Designing a minibinder for a bacterial acyl-CoA thioesterase

Target thioesterase: MSFEELVPESSYIVRFSDCDPFGHLNNARYIDYFINAREDHLRDTYDMDLADYAKEGLGWVVSGHDIVYVRPANYNERIVIRSSLIAMDANRLWVEMTMLNAEGTQLKAMLWSRFTPIDVRTGRRCEHPDSFIDSFKRLVLPQAAPGESLQERASRLAKALKAAEPAA

Starting binder, 69 residues: MLEELDRYLRENFRRYLGDDFRIEAEELDDGSIKADVYYRDDKGRDAIARMIFSYRDGELSLDLQRRIQ

Structure prediction before any mutation:
């Protein structure tokens, strides 16, 4: 397990059909980009195929999203999405996702998502098996501070992105 | 500050950074800490992770990390 696996990332091109008449990614489309990116990260970084878990009877539904929009993503712009597991227990996963410019220096949007495990055979809520918890607790990166709002976390990350740039 | 950073990294990231990492850190004007962590990756290569820390309610918090080498 490499250190980079705590915050996997991927890049995408903002597509014409997802934009408003001003050439900006529609606010409703941000969530599609984020969720597809999280699935890509699960597959490509963690070798997790959600279909394999479904064969064993375990799936997840989104039980909530919180999103902030900081800067527009433009038509035909290459953007970067990062994701991390920020908390986990028997009943929920909490995931933070960020959309950045191509250079990874400017925050465009941040999403906090809650996922609830379900028994795919019945469609009812269930608990994460202990084996799942034991396997994935090492990936928890608690980047949100206790009581911190999404807006506060986004501001803190934007500052950190600037601070991480090389000196001029 | 280096002792606190070293303790944080050993407690939270030892399995990724190994036992023999080195920290170069500076406090920035806004009170945040920029730390370059020199380590050997899981393939035996020399690597650098840039990390930004801040204090929240007296506790050290990792705001951002990225590999820069």

The site includes the target's N-terminal residues Met1 to Leu6, the nearby Arg138 and Leu141, and a C-terminal helix bearing Arg153, Arg156 and a nonpolar stretch from Leu157 to Ala164. The binder meets it with its first helix and several strands. Every structure and binding outcome here comes from computation, and none from measurement. Each design mutates the incumbent, the best binder so far, and is compared with it.

1. Tyr16→Trp with Asp42→Gln ranks lower. Tyr16, in the binder's first helix, lies against target Met1, Ser2, Phe3 and Leu6 and hydrogen-bonds to the backbone of Arg138, while the binder's loop residue Asp42 only grazes the target's N-terminus. The mutant has no reliable pose. The larger indole may fit poorly, but the two mutations cannot be separated.

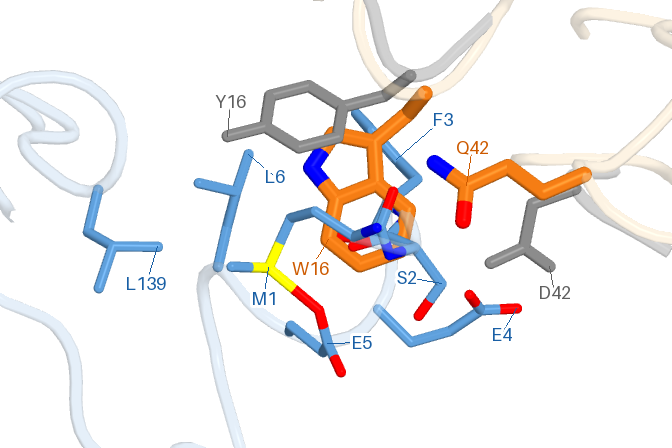
Tyr16→Trp and Asp42→Gln overlaid on the earlier pose near target Met1, Phe3 and Leu6, with old side chains gray, new ones orange and target residues blue. The close-ups each come from a single predicted structure, whose polar contacts are dashed; the text follows the consensus of the predictions, so the two can differ.

2. Tyr16→Arg alone is strongly disfavored by the calculation. It replaces the aromatic ring beside target Phe3 and Leu6 with a flexible, charged chain, and no dependable complex emerges. In this sequence, the interface may be unable to spare the ring's packing.

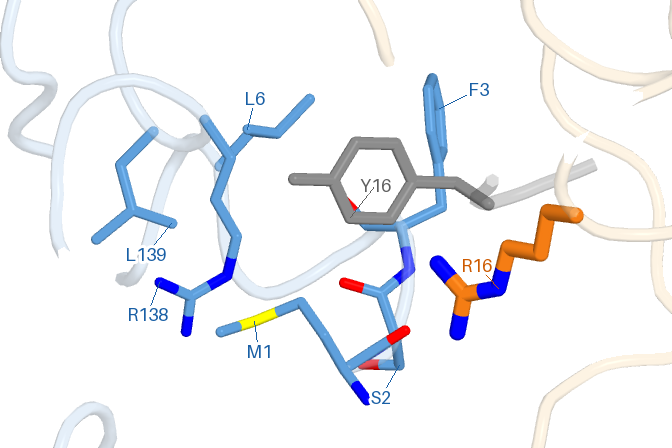
Tyr16→Arg overlaid on the earlier pose, with target Phe3, Leu6 and Arg138.

3. Ser54→Gly with Gln65→Lys is predicted to bind much more weakly. Binder Ser54, in strand 3, only brushes target Arg156, while Gln65, in strand 4, rests against target Phe3. The mutant's placement is uncertain. Glycine could loosen the strand, and lysine could bring charge to a nonpolar surface.

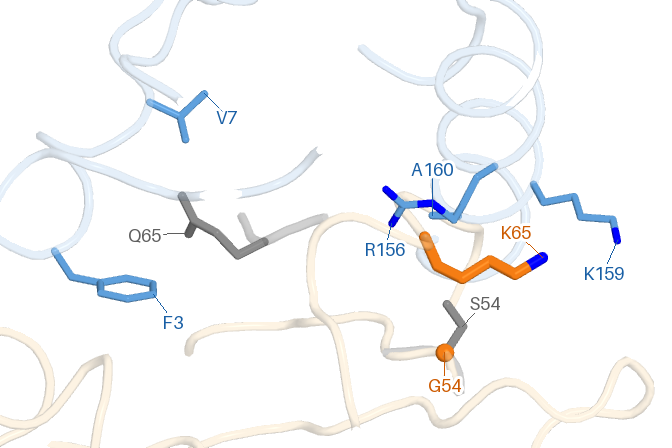
Gln65→Lys and Ser54→Gly overlaid on the earlier pose, with target Phe3, Val7 and Arg156.

4. With Arg67→Pro, the modelled interaction gets far weaker. Arg67, in the binder's strand 4, forms a salt bridge with target Glu4, and the mutant cannot be docked with confidence. Proline removes both the charge and a backbone NH, so the cause may be lost pairing, a distorted strand or both.

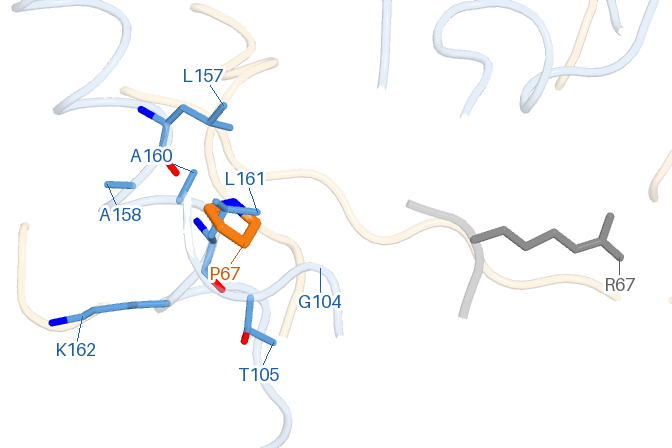
Arg67→Pro overlaid on the earlier pose, with target Gly104, Leu157 and Leu161.

5. Arg56→Ser ranks far lower. From strand 3 of the binder, Arg56 lies along target Ala145 and Glu148 and forms a salt bridge with Glu152. The mutant yields no trustworthy pose. Serine is probably too small to supply either the packing or the ion pair.

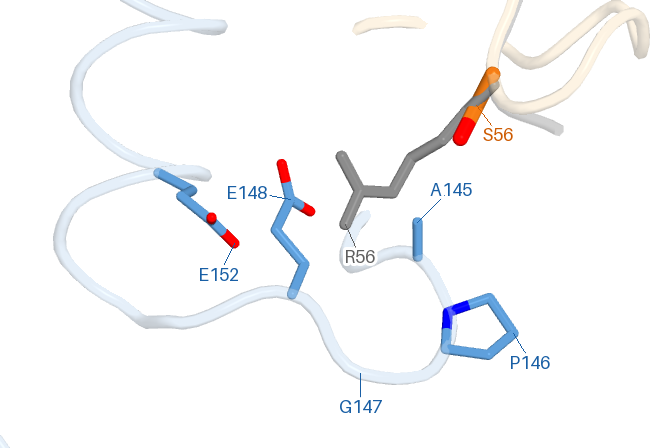
Arg56→Ser overlaid on the earlier pose, with target Ala145, Glu148 and Glu152.

6. Phe13→Leu with Leu62→Asn is predicted to diminish binding sharply. The binder's helical Phe13 contacts a hydrophobic cluster of target Phe3, Leu6 and Leu141, and its Leu62, in strand 4, lightly touches target Leu141, Gln143 and Arg156. Both mutations reduce nonpolar surface, which may explain why no clear binding mode remains.

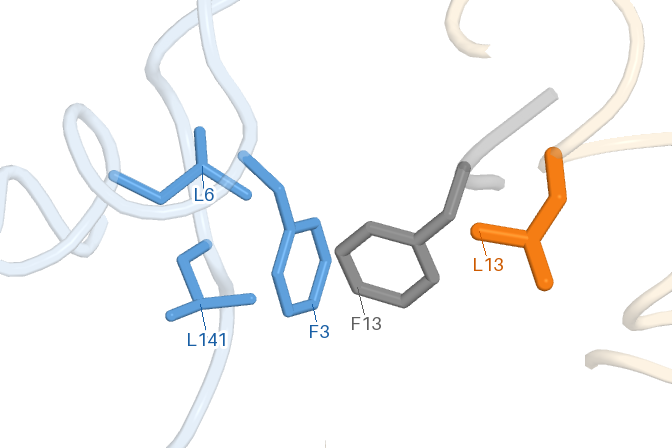
Phe13→Leu overlaid on the earlier pose, with target Phe3, Leu6 and Leu141.

7. Lys34→Gly with Ser54→Lys is heavily disfavored by the calculation, and its pose is unreliable. Binder Lys34, in strand 2, only skims target Ala163 and Glu165, and Ser54 has equally little contact with target Arg156. Such marginal contacts do not explain the result, although glycine might destabilize the sheet and lysine might repel the target's arginine.

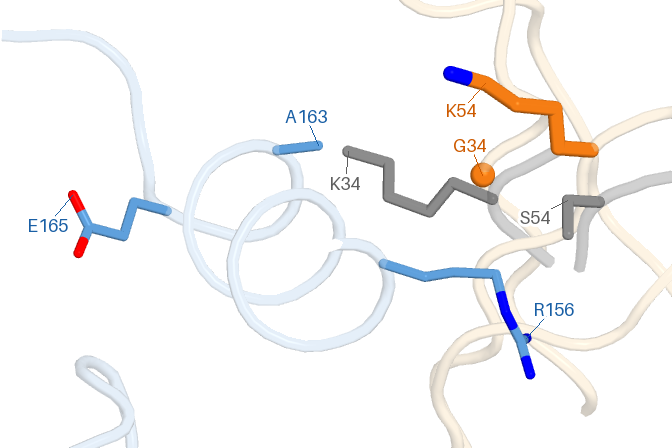
Lys34→Gly and Ser54→Lys, with target Arg156, Ala163 and Glu165.

8. Ser61→Val is predicted to boost binding and becomes the incumbent. This strand 4 position gives up a hydrogen bond to target Arg156 for glancing contact with target Gln143, Ala145 and Arg156. Elsewhere, the backbone of binder Gln65 gains a hydrogen bond to target Arg82. Valine's β-branched side chain favors strands, so it may help by steadying strand 4.

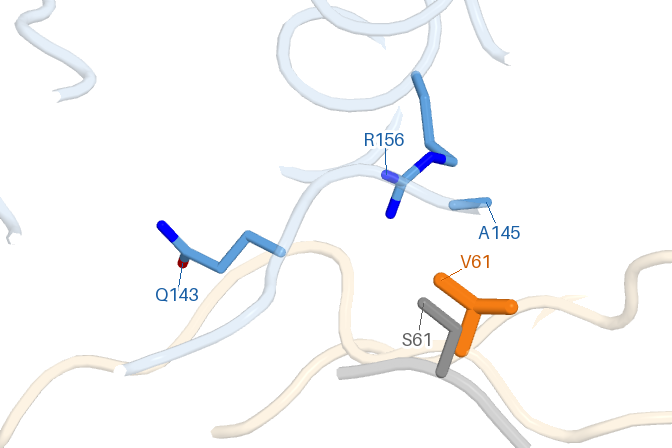
Ser61→Val, with target Gln143, Ala145 and Arg156.

9. Tyr16→Arg with Gln65→Leu ranks higher, and both mutations are carried forward. Binder Arg16 keeps the tyrosine's contacts and adds a salt bridge to target Glu5 and a hydrogen bond to the Ser2 backbone, despite sitting near the positive Arg138. Binder Leu65 retains the backbone bond to target Arg82 and extends its packing from target Phe3 to Leu6 and Leu141. Arg16 alone ranked far lower in design 2, so it may depend on support from Leu65, Val61 or both. Neither new mutation can take sole credit.

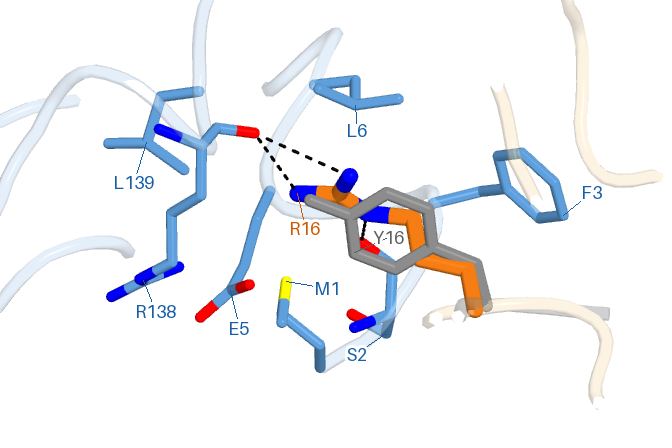
Tyr16→Arg, with target Ser2, Phe3, Glu5 and Arg138.

10. Phe13→Tyr with Arg66→Lys is predicted to bind more weakly. Binder Tyr13 still meets target Phe3, Leu6 and Leu141, but brings a hydroxyl to this nonpolar cluster. In strand 4, binder Arg66 hydrogen-bonds to the backbone of target Gly104, close to the positive Arg82. Lysine loses that bond and only grazes target Arg82 and Glu103. Either change could be responsible.

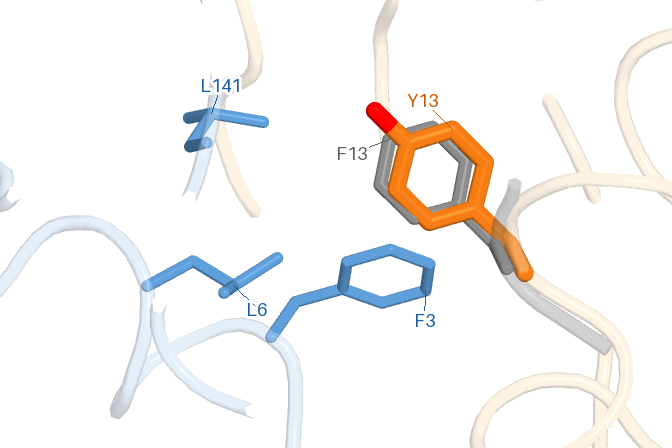
Phe13→Tyr, with target Phe3, Leu6 and Leu141.

11. Arg56→Lys with Leu65→Asn ranks far lower and cannot be placed reliably. Lysine preserves the positive charge that paired with target Glu152, though with shorter reach. Asparagine puts a small polar amide where leucine met target Phe3, Leu6 and Leu141. That looks the more disruptive change, but it is not tested alone.

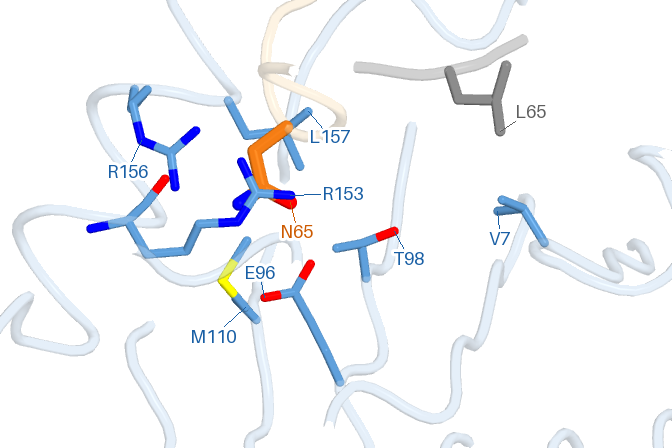
Leu65→Asn overlaid on the earlier pose, with target Val7, Arg153 and Leu157.

12. Lys34→Arg leaves predicted binding essentially unchanged, and the incumbent stays. Lysine's faint contact with target Ala163 becomes a hydrogen bond to that residue's backbone. At the rim of an interface, such a bond probably offers little over bonding to water.

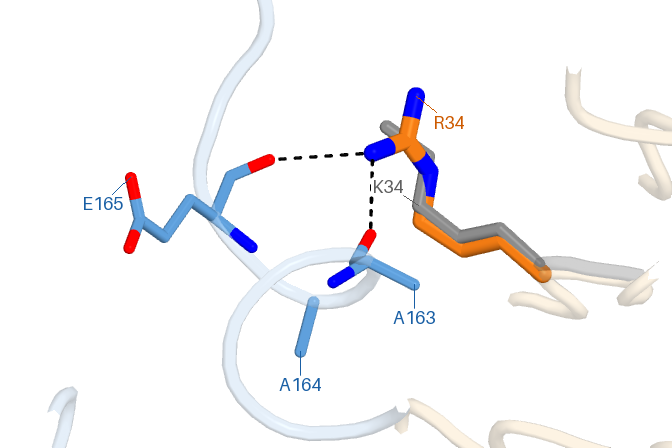
Lys34→Arg, with target Ala163, Ala164 and Glu165.

13. The modelled interaction gets much weaker with Asp63→Gln. Asp63, in the binder's strand 4, forms a salt bridge with target Arg156, touches Ala160 and makes a backbone hydrogen bond to Arg153. Glutamine keeps the backbone bond, but loses Ala160 and offers Arg156 a neutral hydrogen bond in place of the ion pair. Backbone bonds from binder Leu62 to target Arg156 and from binder Leu65 to target Arg82 also disappear. The short carboxylate appears to hold this stretch of strand in position.

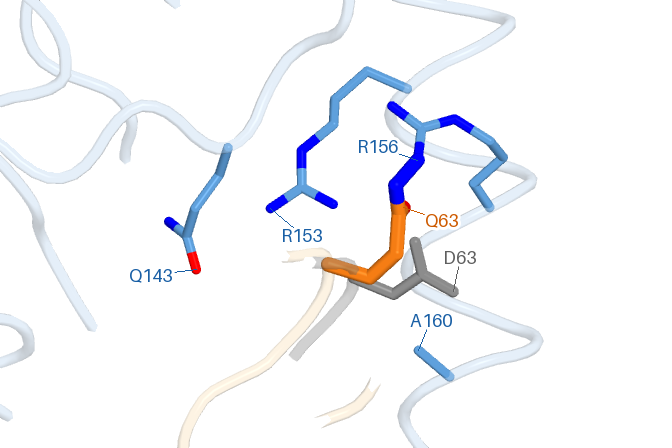
Asp63→Gln, with target Arg153, Arg156 and Ala160.

14. Phe13→Leu, this time alone, is disfavored by the calculation. Leucine still reaches target Phe3 but no longer Leu6 or Leu141. Binder Arg16 also loses its bond to target Ser2, and binder Leu65 its contacts with target Leu6 and Arg82. Hydrophobicity alone seems insufficient here, since the phenyl ring spans the cluster and may keep its neighbors seated.

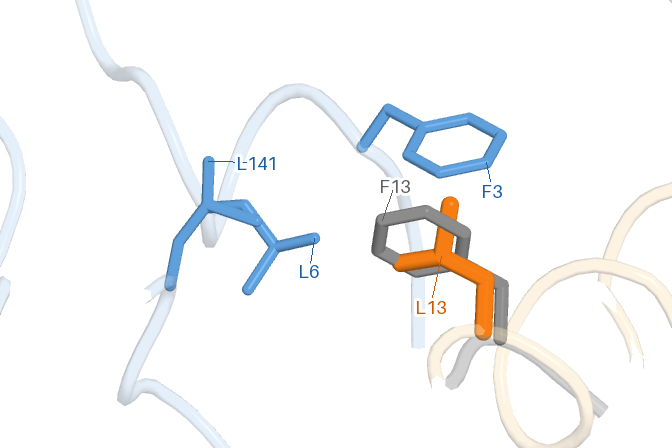
Phe13→Leu, with target Phe3, Leu6 and Leu141.

15. Ala49→Met with Arg67→Glu is predicted to diminish binding greatly. Binder Met49, in strand 3, touches target Phe3 as alanine did. Binder Glu67 loses the salt bridge to target Glu4 and contacts Phe3 instead. Although binder Leu62 gains contact with target Gln143, binder Phe13 loses target Phe3 and Leu6, and binder Arg15 loses target Met1. Charge reversal, crowding by methionine or both may displace the helix.

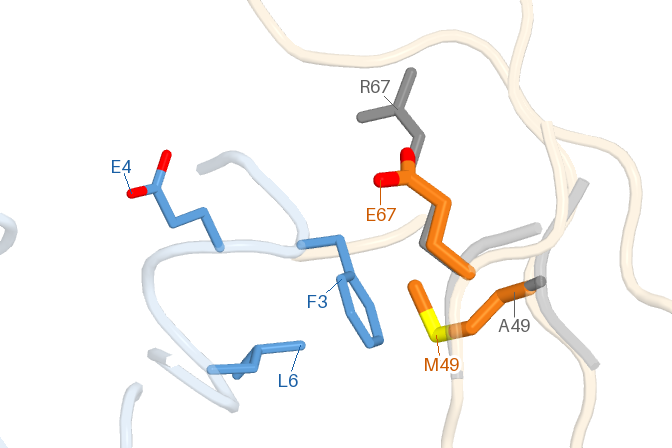
Arg67→Glu and Ala49→Met, with target Phe3, Glu4 and Leu6.

16. Arg56→Ile is predicted to bind more tightly and becomes the incumbent. Isoleucine gives up target Glu148 and the salt bridge to Glu152, but keeps Ala145 and now lies against Arg156. Binder Val61 also settles against target Ala145. The salt bridge is thus dispensable in this setting. Set beside serine in design 5, the result suggests that nonpolar bulk matters here, perhaps along with isoleucine's preference for strands.

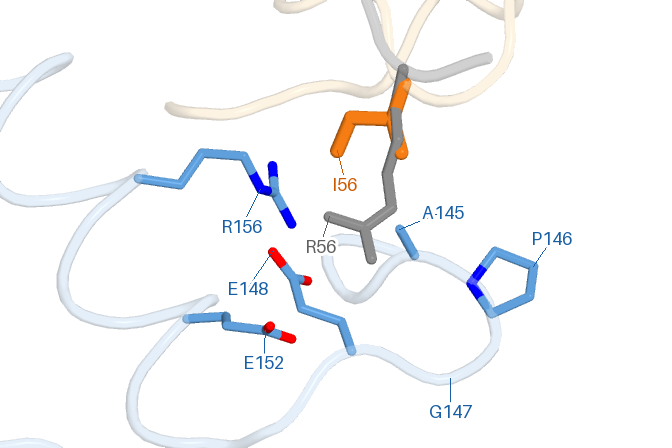
Arg56→Ile, with target Ala145, Glu148, Glu152 and Arg156.

The best design carries Tyr16→Arg, Arg56→Ile, Ser61→Val and Gln65→Leu. It ranks far above the starting binder, and its interface is predicted with confidence.

Final binder: MLEELDRYLRENFRRRLGDDFRIEAEELDDGSIKADVYYRDDKGRDAIARMIFSYIDGELVLDLLRRIQ

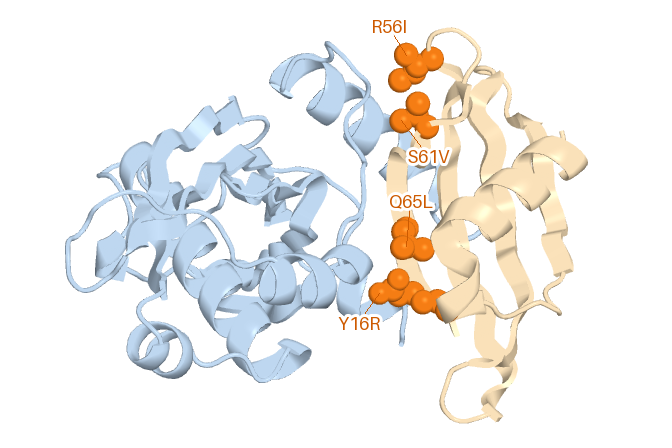
The final complex, with the target pale blue, the binder pale orange and side chains that differ from the start shown as orange spheres.

The predictions favor a binder that covers the target's hydrophobic cluster around Phe3, Leu6 and Leu141, with phenylalanine at binder position 13 and, on evidence from paired mutations, leucine at 65. Arginine at 16 can pair with target Glu5, but is favored only alongside Val61 and Leu65. The β-branched, nonpolar side chains at binder positions 56 and 61 suit the surface around target Ala145. Binder Ile52 and Leu64 cover the target's C-terminal helix, although neither is varied.

Among polar contacts, the clearest predicted preference is for aspartate at binder position 63, opposite target Arg156. Arginine at 67, facing target Glu4, also looks worth keeping. The calculations argue against shrinking Phe13, neutralizing Asp63, and placing serine at 56 or proline at 67. Less certainly, they discourage lysine or asparagine at 65, glutamate at 67 and glycine within the strands. An added hydrogen bond at the rim, as at binder position 34, brings no clear predicted gain.